# Refining a nanobody against an Alcaligenaceae heme-binding protein

The starting design was a nanobody (VHH) that laid its CDR3 along a strand of its target, a heme-binding protein from Alcaligenaceae, with its framework against a neighbouring helix and the ends of the chain. All structures and effects on binding here are a prediction model's presumably reasonable guesses, not measurements.

Target sequence: MKHNLFHIASLHQAIETVINEVKNDGLPPITVAIVDKEGNLVYFYKMDATPSRTINISISKAYTSVKMLSSTKDFNTRLHNERVTIIDFQDLKLTSIAGGIPIRIDDALVGGIGISGRKPDDDHKVAERILEEMIRCAANN

Starting nanobody: QVQLQESGGGLVQPGGSLRLSCAASGSSPSSKTRGWYRQPPGKQREWVATINSSGTIEYADSVKGRFAISRDNAKNTVYLQMNDLKPEDTAVYYCNAIKESRLSWGQGTQVTVSS

Computed backbone of the complex, before any changes:
Amino acid sequence: MKHNLFHIASLHQAIETVINEVKNDGLPPITVAIVDKEGNLVYFYKMDATPSRTINISISKAYTSVKMLSSTKDFNTRLHNERVTIIDFQDLKLTSIAGGIPIRIDDALVGGIGISGRKPDDDHKVAERILEEMIRCAANN
Amino acid sequence: QVQLQESGGGLVQPGGSLRLSCAASGSSPSSKTRGWYRQPPGKQREWVATINSSGTIEYADSVKGRFAISRDNAKNTVYLQMNDLKPEDTAVYYCNAIKESRLSWGQGTQVTVSS
Repeated sequence: MKHNLFHIASLHQAIETVINEVKNDGLPPITVAIVDKEGNLVYFYKMDATPSRTINISISKAYTSVKMLSSTKDFNTRLHNERVTIIDFQDLKLTSIAGGIPIRIDDALVGGIGISGRKPDDDHKVAERILEEMIRCAANN
Repeated sequence: QVQLQESGGGLVQPGGSLRLSCAASGSSPSSKTRGWYRQPPGKQREWVATINSSGTIEYADSVKGRFAISRDNAKNTVYLQMNDLKPEDTAVYYCNAIKESRLSWGQGTQVTVSS
């Protein structure tokens, strides 16, 4: 079965739902970036008062998740275990800060999500919540 | 990769009940977001119910009060108890799971509500 997760009305609805949750959970505001399977930005949302540095960080997290085919959390673990640095990958757009996750449907890569504005593990949890909501909203179209 | 198998579909009269099951296998077990969706004849797939990794449950308005989702983590199975079934509940029912940023779907089970 094929889903269009990037149908913009459904995608925007999913993000608004999670942003409303984020506004009320007592934690810092966030910036959301979503990229396609080639790493190109397809959706961006920056909450008010979120620092400007989160713009490039969220985009980098989404991009990295697609290029490395893993969460940025798992990429961080990989760098540690293999004793290499991120510079060894020769791509300045990569980040190893948790908060980026790839989107896979039946093992096919579709894109990536990147969240910045909170502690890295909290950003990762928000990314997972966004994926859940994206799938729910896309199925209703 | 998580593999999902639905069961429990069938033919039932209006007002009847069915219990659908969705067993997951493959990867290591853990709490994941699990959901039920349905595709009525000639219509697009629509959301029915979700139980997320923290155990929060949500339902579509059309099934609230009639359907109940539950999870048995020991059996790695989610259930959809469907009560007071109506002809408009006729559909192929699919379960899904999200694990490690991967969405997996089952093959579907037919539910037909007809006299």

Residues are numbered sequentially along each chain, not by an antibody scheme. In CDR3, Ser101 and Leu103 paired backbone to backbone with the target around Arg104 and Asp106, while Arg102 formed a salt bridge with target Asp107. Nanobody residues Thr33, Tyr37, Trp47 and Ile98 met the target helix bearing Glu132, Ile135 and Arg136.

## CDR3 along the target strand

The first mutant, p.Glu100Tyr, scored below the starting design. Glu100 in CDR3 had only grazed target Arg104, yet with tyrosine there the nanobody could not be placed reliably. So faint a contact did not explain the loss, and the change was dropped.

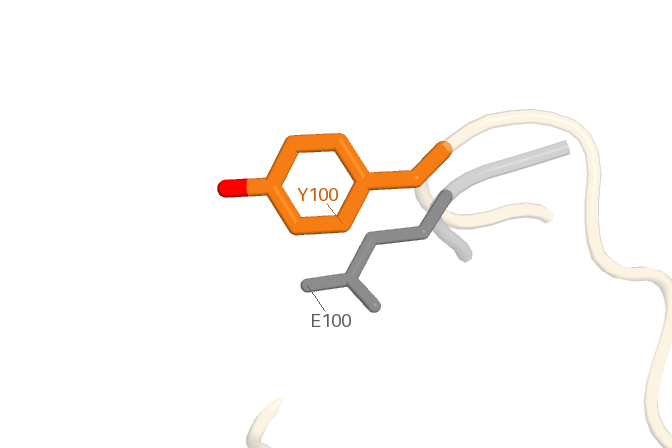
Close-up of p.Glu100Tyr, with the old side chain gray and the new one orange; target residues, blue in close-ups, were too distant to be drawn. Only one of the repeated predictions is pictured each time, with dashes for its possible hydrogen bonds; the text goes by what most predictions agree on, which may be fewer bonds.

With p.Glu100Tyr/p.Ser101Arg, the modelled interaction was also weaker than at the start. Ser101 had rested against target Pro102, but the mutant's position was too uncertain to assign new contacts. Because the tyrosine had already done poorly alone, the arginine could not be judged separately. Neither was kept.

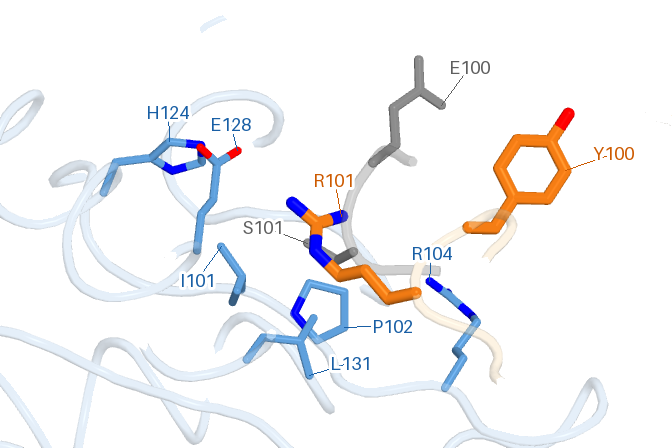
Close-up of p.Glu100Tyr/p.Ser101Arg with target Ile101, Pro102, Arg104, His124, Glu128 and Leu131.

The mutant p.Ile98Leu/p.Ser101Tyr scored far above the starting design and became the best design so far. Leu98 retained the contacts with target Glu132 and Ile135 and also reached Leu131. Tyr101 preserved the backbone pairing, spread its ring across target Ser71, Ile101, Pro102, His124 and Glu128, and hydrogen-bonded to His124. Next door, nanobody Arg102 gained a hydrogen bond to the backbone of target Asp106. Filling the space between strand and helix probably helped, although this mutant did not separate the two changes.

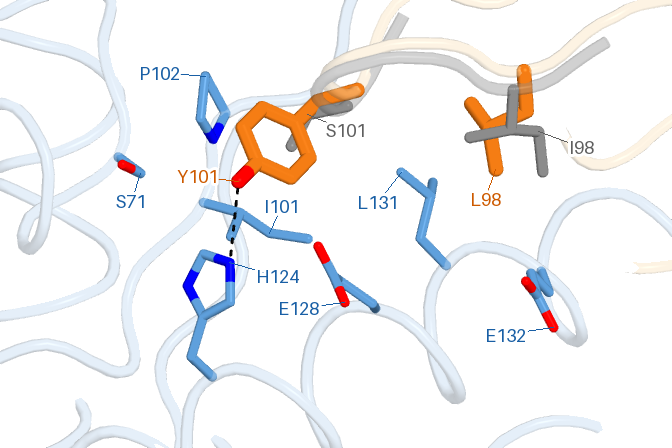
Close-up of p.Ile98Leu/p.Ser101Tyr with target Ser71, Ile101, Pro102, His124, Glu128, Leu131 and Glu132.

## CDR1 and CDR3 across strand and helix

Adding p.Ser28Asp/p.Lys32Ala/p.Leu103Ile strengthened the modelled interaction, and all three changes were carried forward. CDR1 positions 28 and 32 had no lasting contact with the target before or after. In CDR3, Ile103 kept leucine's backbone hydrogen bonds and its contact with target Ile135, and touched target Ile105 as well. The differently branched side chain may have fitted better, but an indirect effect of the more negative CDR1 was also possible.

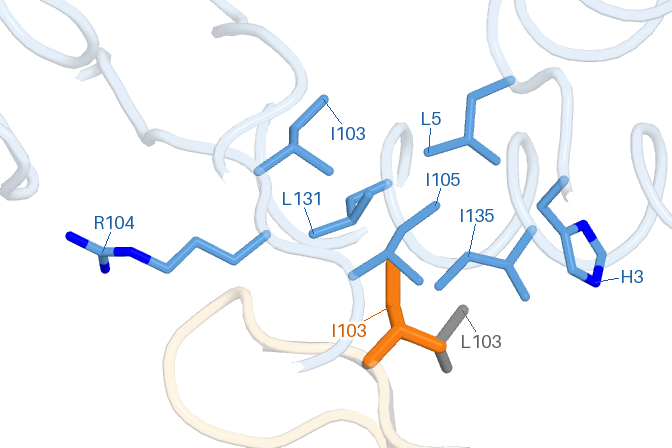
Close-up of p.Leu103Ile with target His3, Leu5, Arg104, Ile105, Leu131 and Ile135.

Next, p.Thr33Leu/p.Tyr101Thr scored below the best design so far and was set aside. In CDR1, Leu33 leaned on target Glu132, to which threonine had hydrogen-bonded. Thr101 formed a hydrogen bond to the backbone of target Pro102 but no longer reached Ser71, His124 or Glu128. The missing ring was a plausible cause, though either change could have contributed.

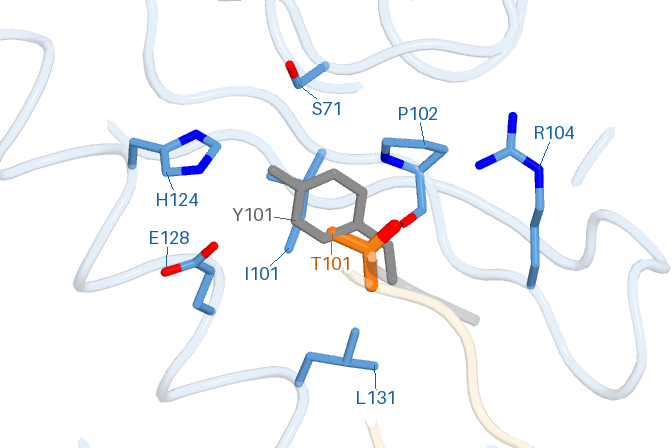
Close-up of p.Tyr101Thr with target Ser71, Ile101, Pro102, Arg104, His124 and Glu128.

The single change p.Tyr101Ala weakened the modelled interaction, so tyrosine stayed. Alanine still paired with the backbone of target Arg104 and touched target Ile101 and Pro102, but lost Ser71, His124 and Glu128. Backbone pairing apparently could not make up for a side chain too short to reach the helix.

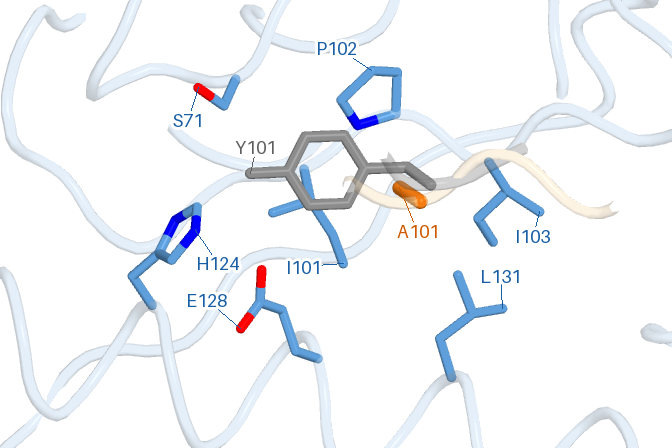
Close-up of p.Tyr101Ala with target Ser71, Ile101, Pro102, His124 and Glu128.

With p.Ile103Trp, the nanobody scored far below the best design so far, and the change was discarded. Isoleucine had sat against target Ile135, its backbone bonded to target Arg104 and Asp106. The mutant gave no trustworthy arrangement of the complex, perhaps because a bulky indole could not fit without prying those backbones apart.

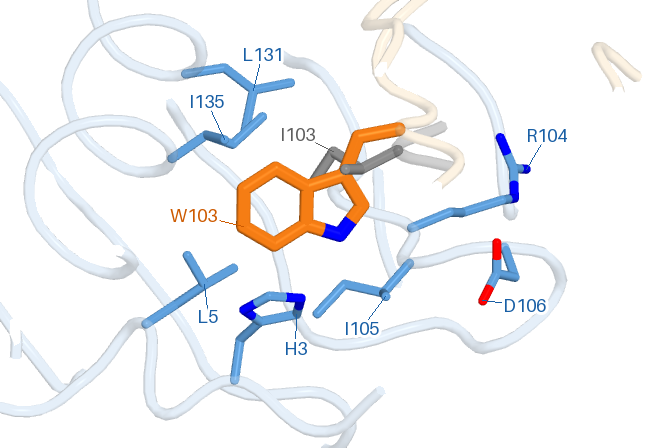
Close-up of p.Ile103Trp with target His3, Leu5, Arg104, Ile105, Asp106, Leu131 and Ile135.

In CDR1, p.Thr33Ile made the modelled interaction stronger and was kept. Threonine's hydrogen bond to target Glu132 gave way to nonpolar contact with the same residue. Glutamate has a hydrocarbon stem beneath its charge, and covering it may have been worth more than a hydrogen bond that water could also supply.

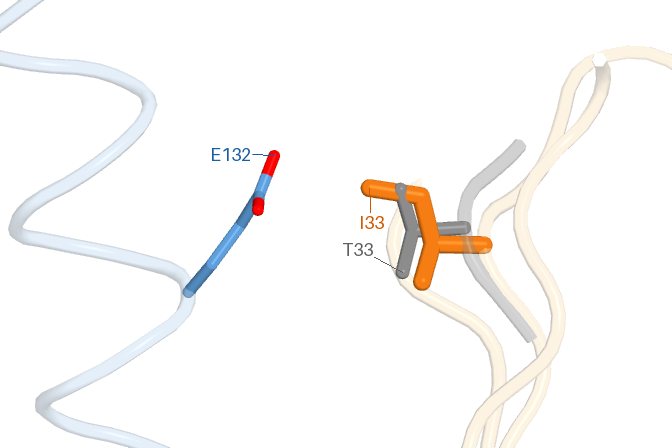
Close-up of p.Thr33Ile with target Glu132.

The change p.Tyr101Ser, which restored the starting residue, scored below the best design so far and was not retained. Serine hydrogen-bonded to the backbone of target Pro102 but gave up Ser71, His124 and Glu128, and nanobody Arg102 lost its hold on target Asp106. With Leu98 still present, this comparison indicated that tyrosine contributed in its own right.

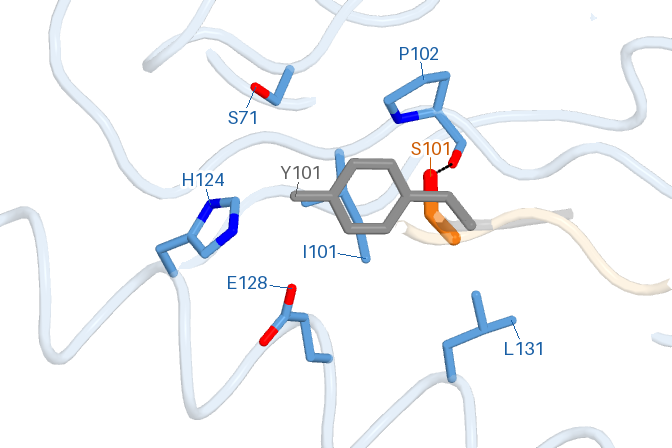
Close-up of p.Tyr101Ser with target Ser71, Ile101, Pro102, His124 and Glu128.

## CDR2 beside the helix

In CDR2, p.Glu58Asp left the modelled interaction essentially unchanged, and Glu58 remained. Either acid formed a salt bridge with target Arg136, whose long, flexible side chain could presumably accommodate a shorter partner.

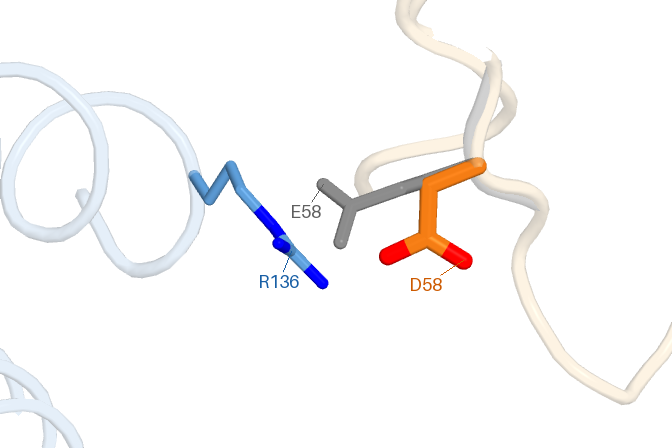
Close-up of p.Glu58Asp with target Arg136.

## The backbone and side chains of CDR3

The mutant p.Ile103Ser scored above the best design so far and took its place. Serine maintained the backbone bonds to target Arg104 and Asp106 and still touched Ile135. Elsewhere, nanobody Leu98 lost contact with target Ile135, while framework Lys43 and Gln44 gained hydrogen bonds to target Asn140. The smaller residue may have let the nanobody settle differently, suggesting that backbone pairing mattered more here than hydrophobic bulk.

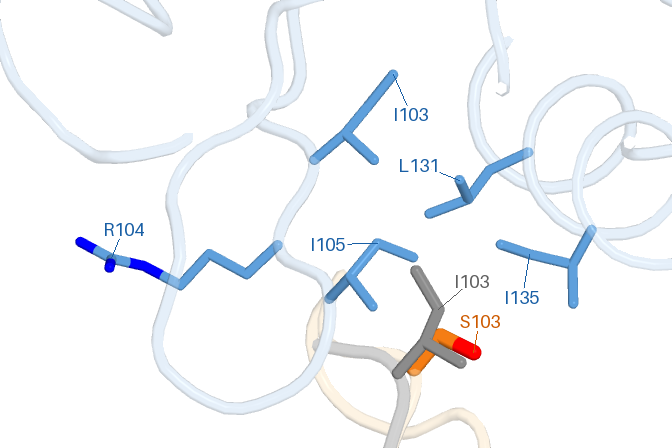
Close-up of p.Ile103Ser with target Ile103, Arg104, Ile105, Leu131 and Ile135.

After p.Arg102Lys, the modelled interaction was far weaker, so arginine stayed. Lysine preserved the salt bridge with target Asp107 but lacked the hydrogen bond to the backbone of target Asp106. Framework Gln44 also lost a hydrogen bond to target Asn140. Positive charge alone seemed insufficient at this position.

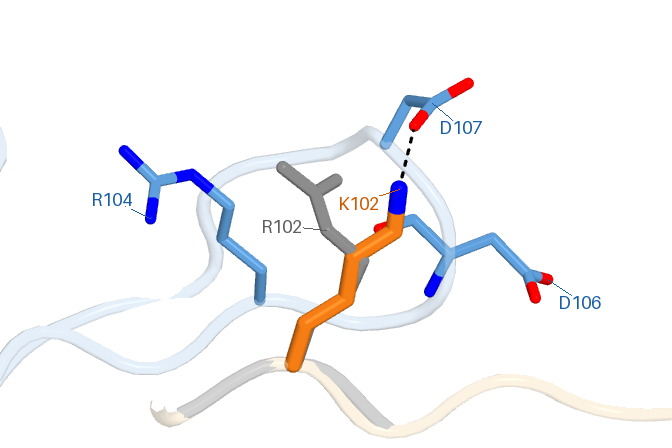
Close-up of p.Arg102Lys with target Arg104, Asp106 and Asp107.

At the base of CDR3, p.Asn96Arg scored far below the best design so far and was dropped. Asparagine had only brushed target Ile135, and the mutant had no dependable placement. There may have been too little room for a long, charged side chain beside that nonpolar residue.

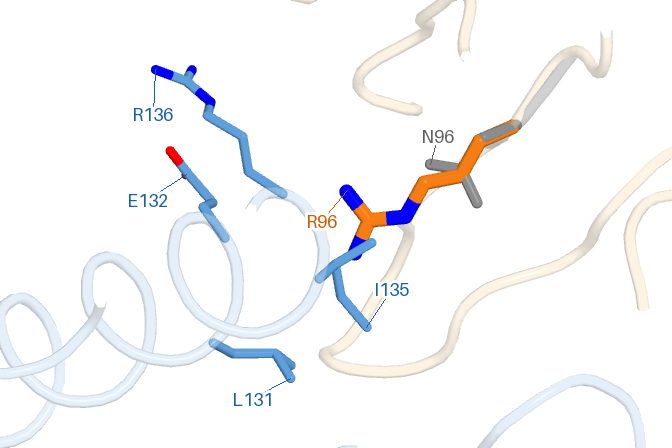
Close-up of p.Asn96Arg, laid onto the earlier design's pose, with target Leu131, Glu132, Ile135 and Arg136.

The mutant p.Tyr101Phe scored about level with the best design so far, which kept its tyrosine. Phenylalanine covered the same target residues without the hydrogen bond to target His124. Together with the alanine and serine mutants, this pointed to the ring as the useful part of tyrosine, with the hydroxyl adding little.

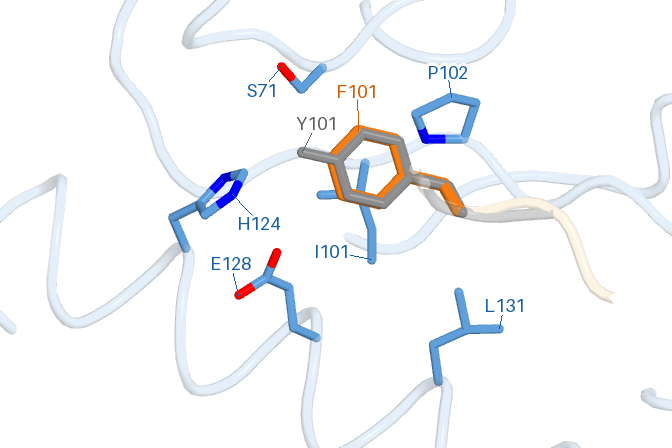
Close-up of p.Tyr101Phe with target Ser71, Ile101, Pro102, His124 and Glu128.

Reversing a charge with p.Arg102Asp made little difference to the modelled interaction, and arginine was retained. Arginine had paired with target Asp107 while lying near the like charge of target Arg104; aspartate did the opposite. Both hydrogen-bonded to the backbone of target Asp106, which lysine had not, so that bond may have mattered more than the sign of the charge.

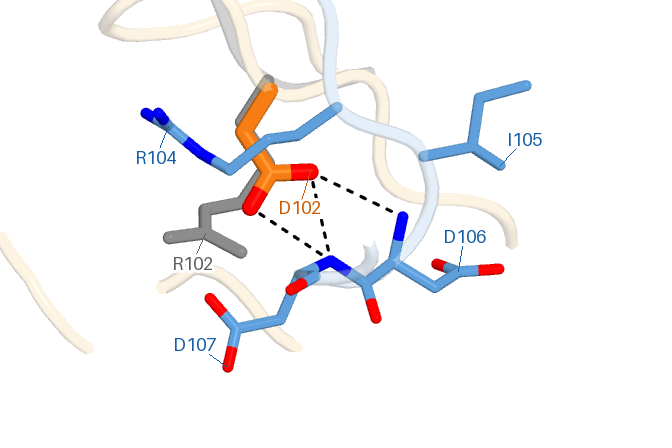
Close-up of p.Arg102Asp with target Arg104, Ile105, Asp106 and Asp107.

## The interface as a whole

The best design overall carried p.Ser28Asp/p.Lys32Ala/p.Thr33Ile/p.Ile98Leu/p.Ser101Tyr/p.Leu103Ser. It scored far above the starting design, and its interface was predicted with confidence.

Final nanobody: QVQLQESGGGLVQPGGSLRLSCAASGSDPSSAIRGWYRQPPGKQREWVATINSSGTIEYADSVKGRFAISRDNAKNTVYLQMNDLKPEDTAVYYCNALKEYRSSWGQGTQVTVSS

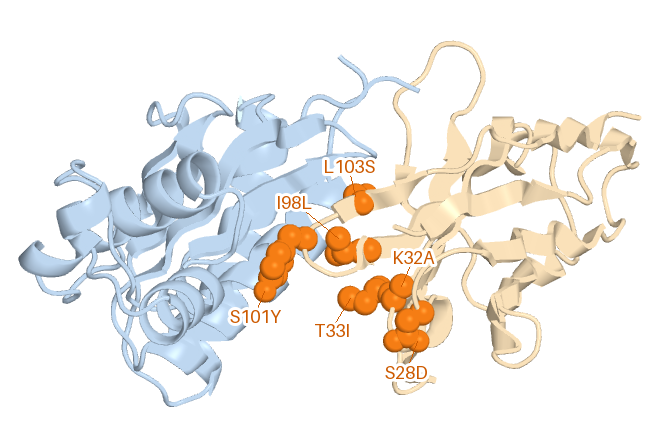
The whole final complex, with the target pale blue, the nanobody pale orange and the side chains that differ from the start as orange spheres.

The predictions favored a binder whose CDR3 paired with the target backbone at Arg104 and Asp106. On that stretch, nanobody position 101 did best with an aromatic ring, tyrosine or phenylalanine, spanning strand and helix. Position 102 suited arginine or aspartate, each bonding to the backbone of target Asp106, and position 103 did best with a small serine.

Against the helix, the predictions preferred isoleucine to threonine at nanobody position 33 and accepted either acid at 58, opposite target Arg136. Nanobody Leu98 and framework residues including Tyr37, Gln44, Arg45, Trp47 and Trp105 completed the interface, though none was tested individually. The changes to avoid, by these predictions, were a small side chain at 101, lysine at 102, tryptophan at 103, arginine at 96 and tyrosine at 100.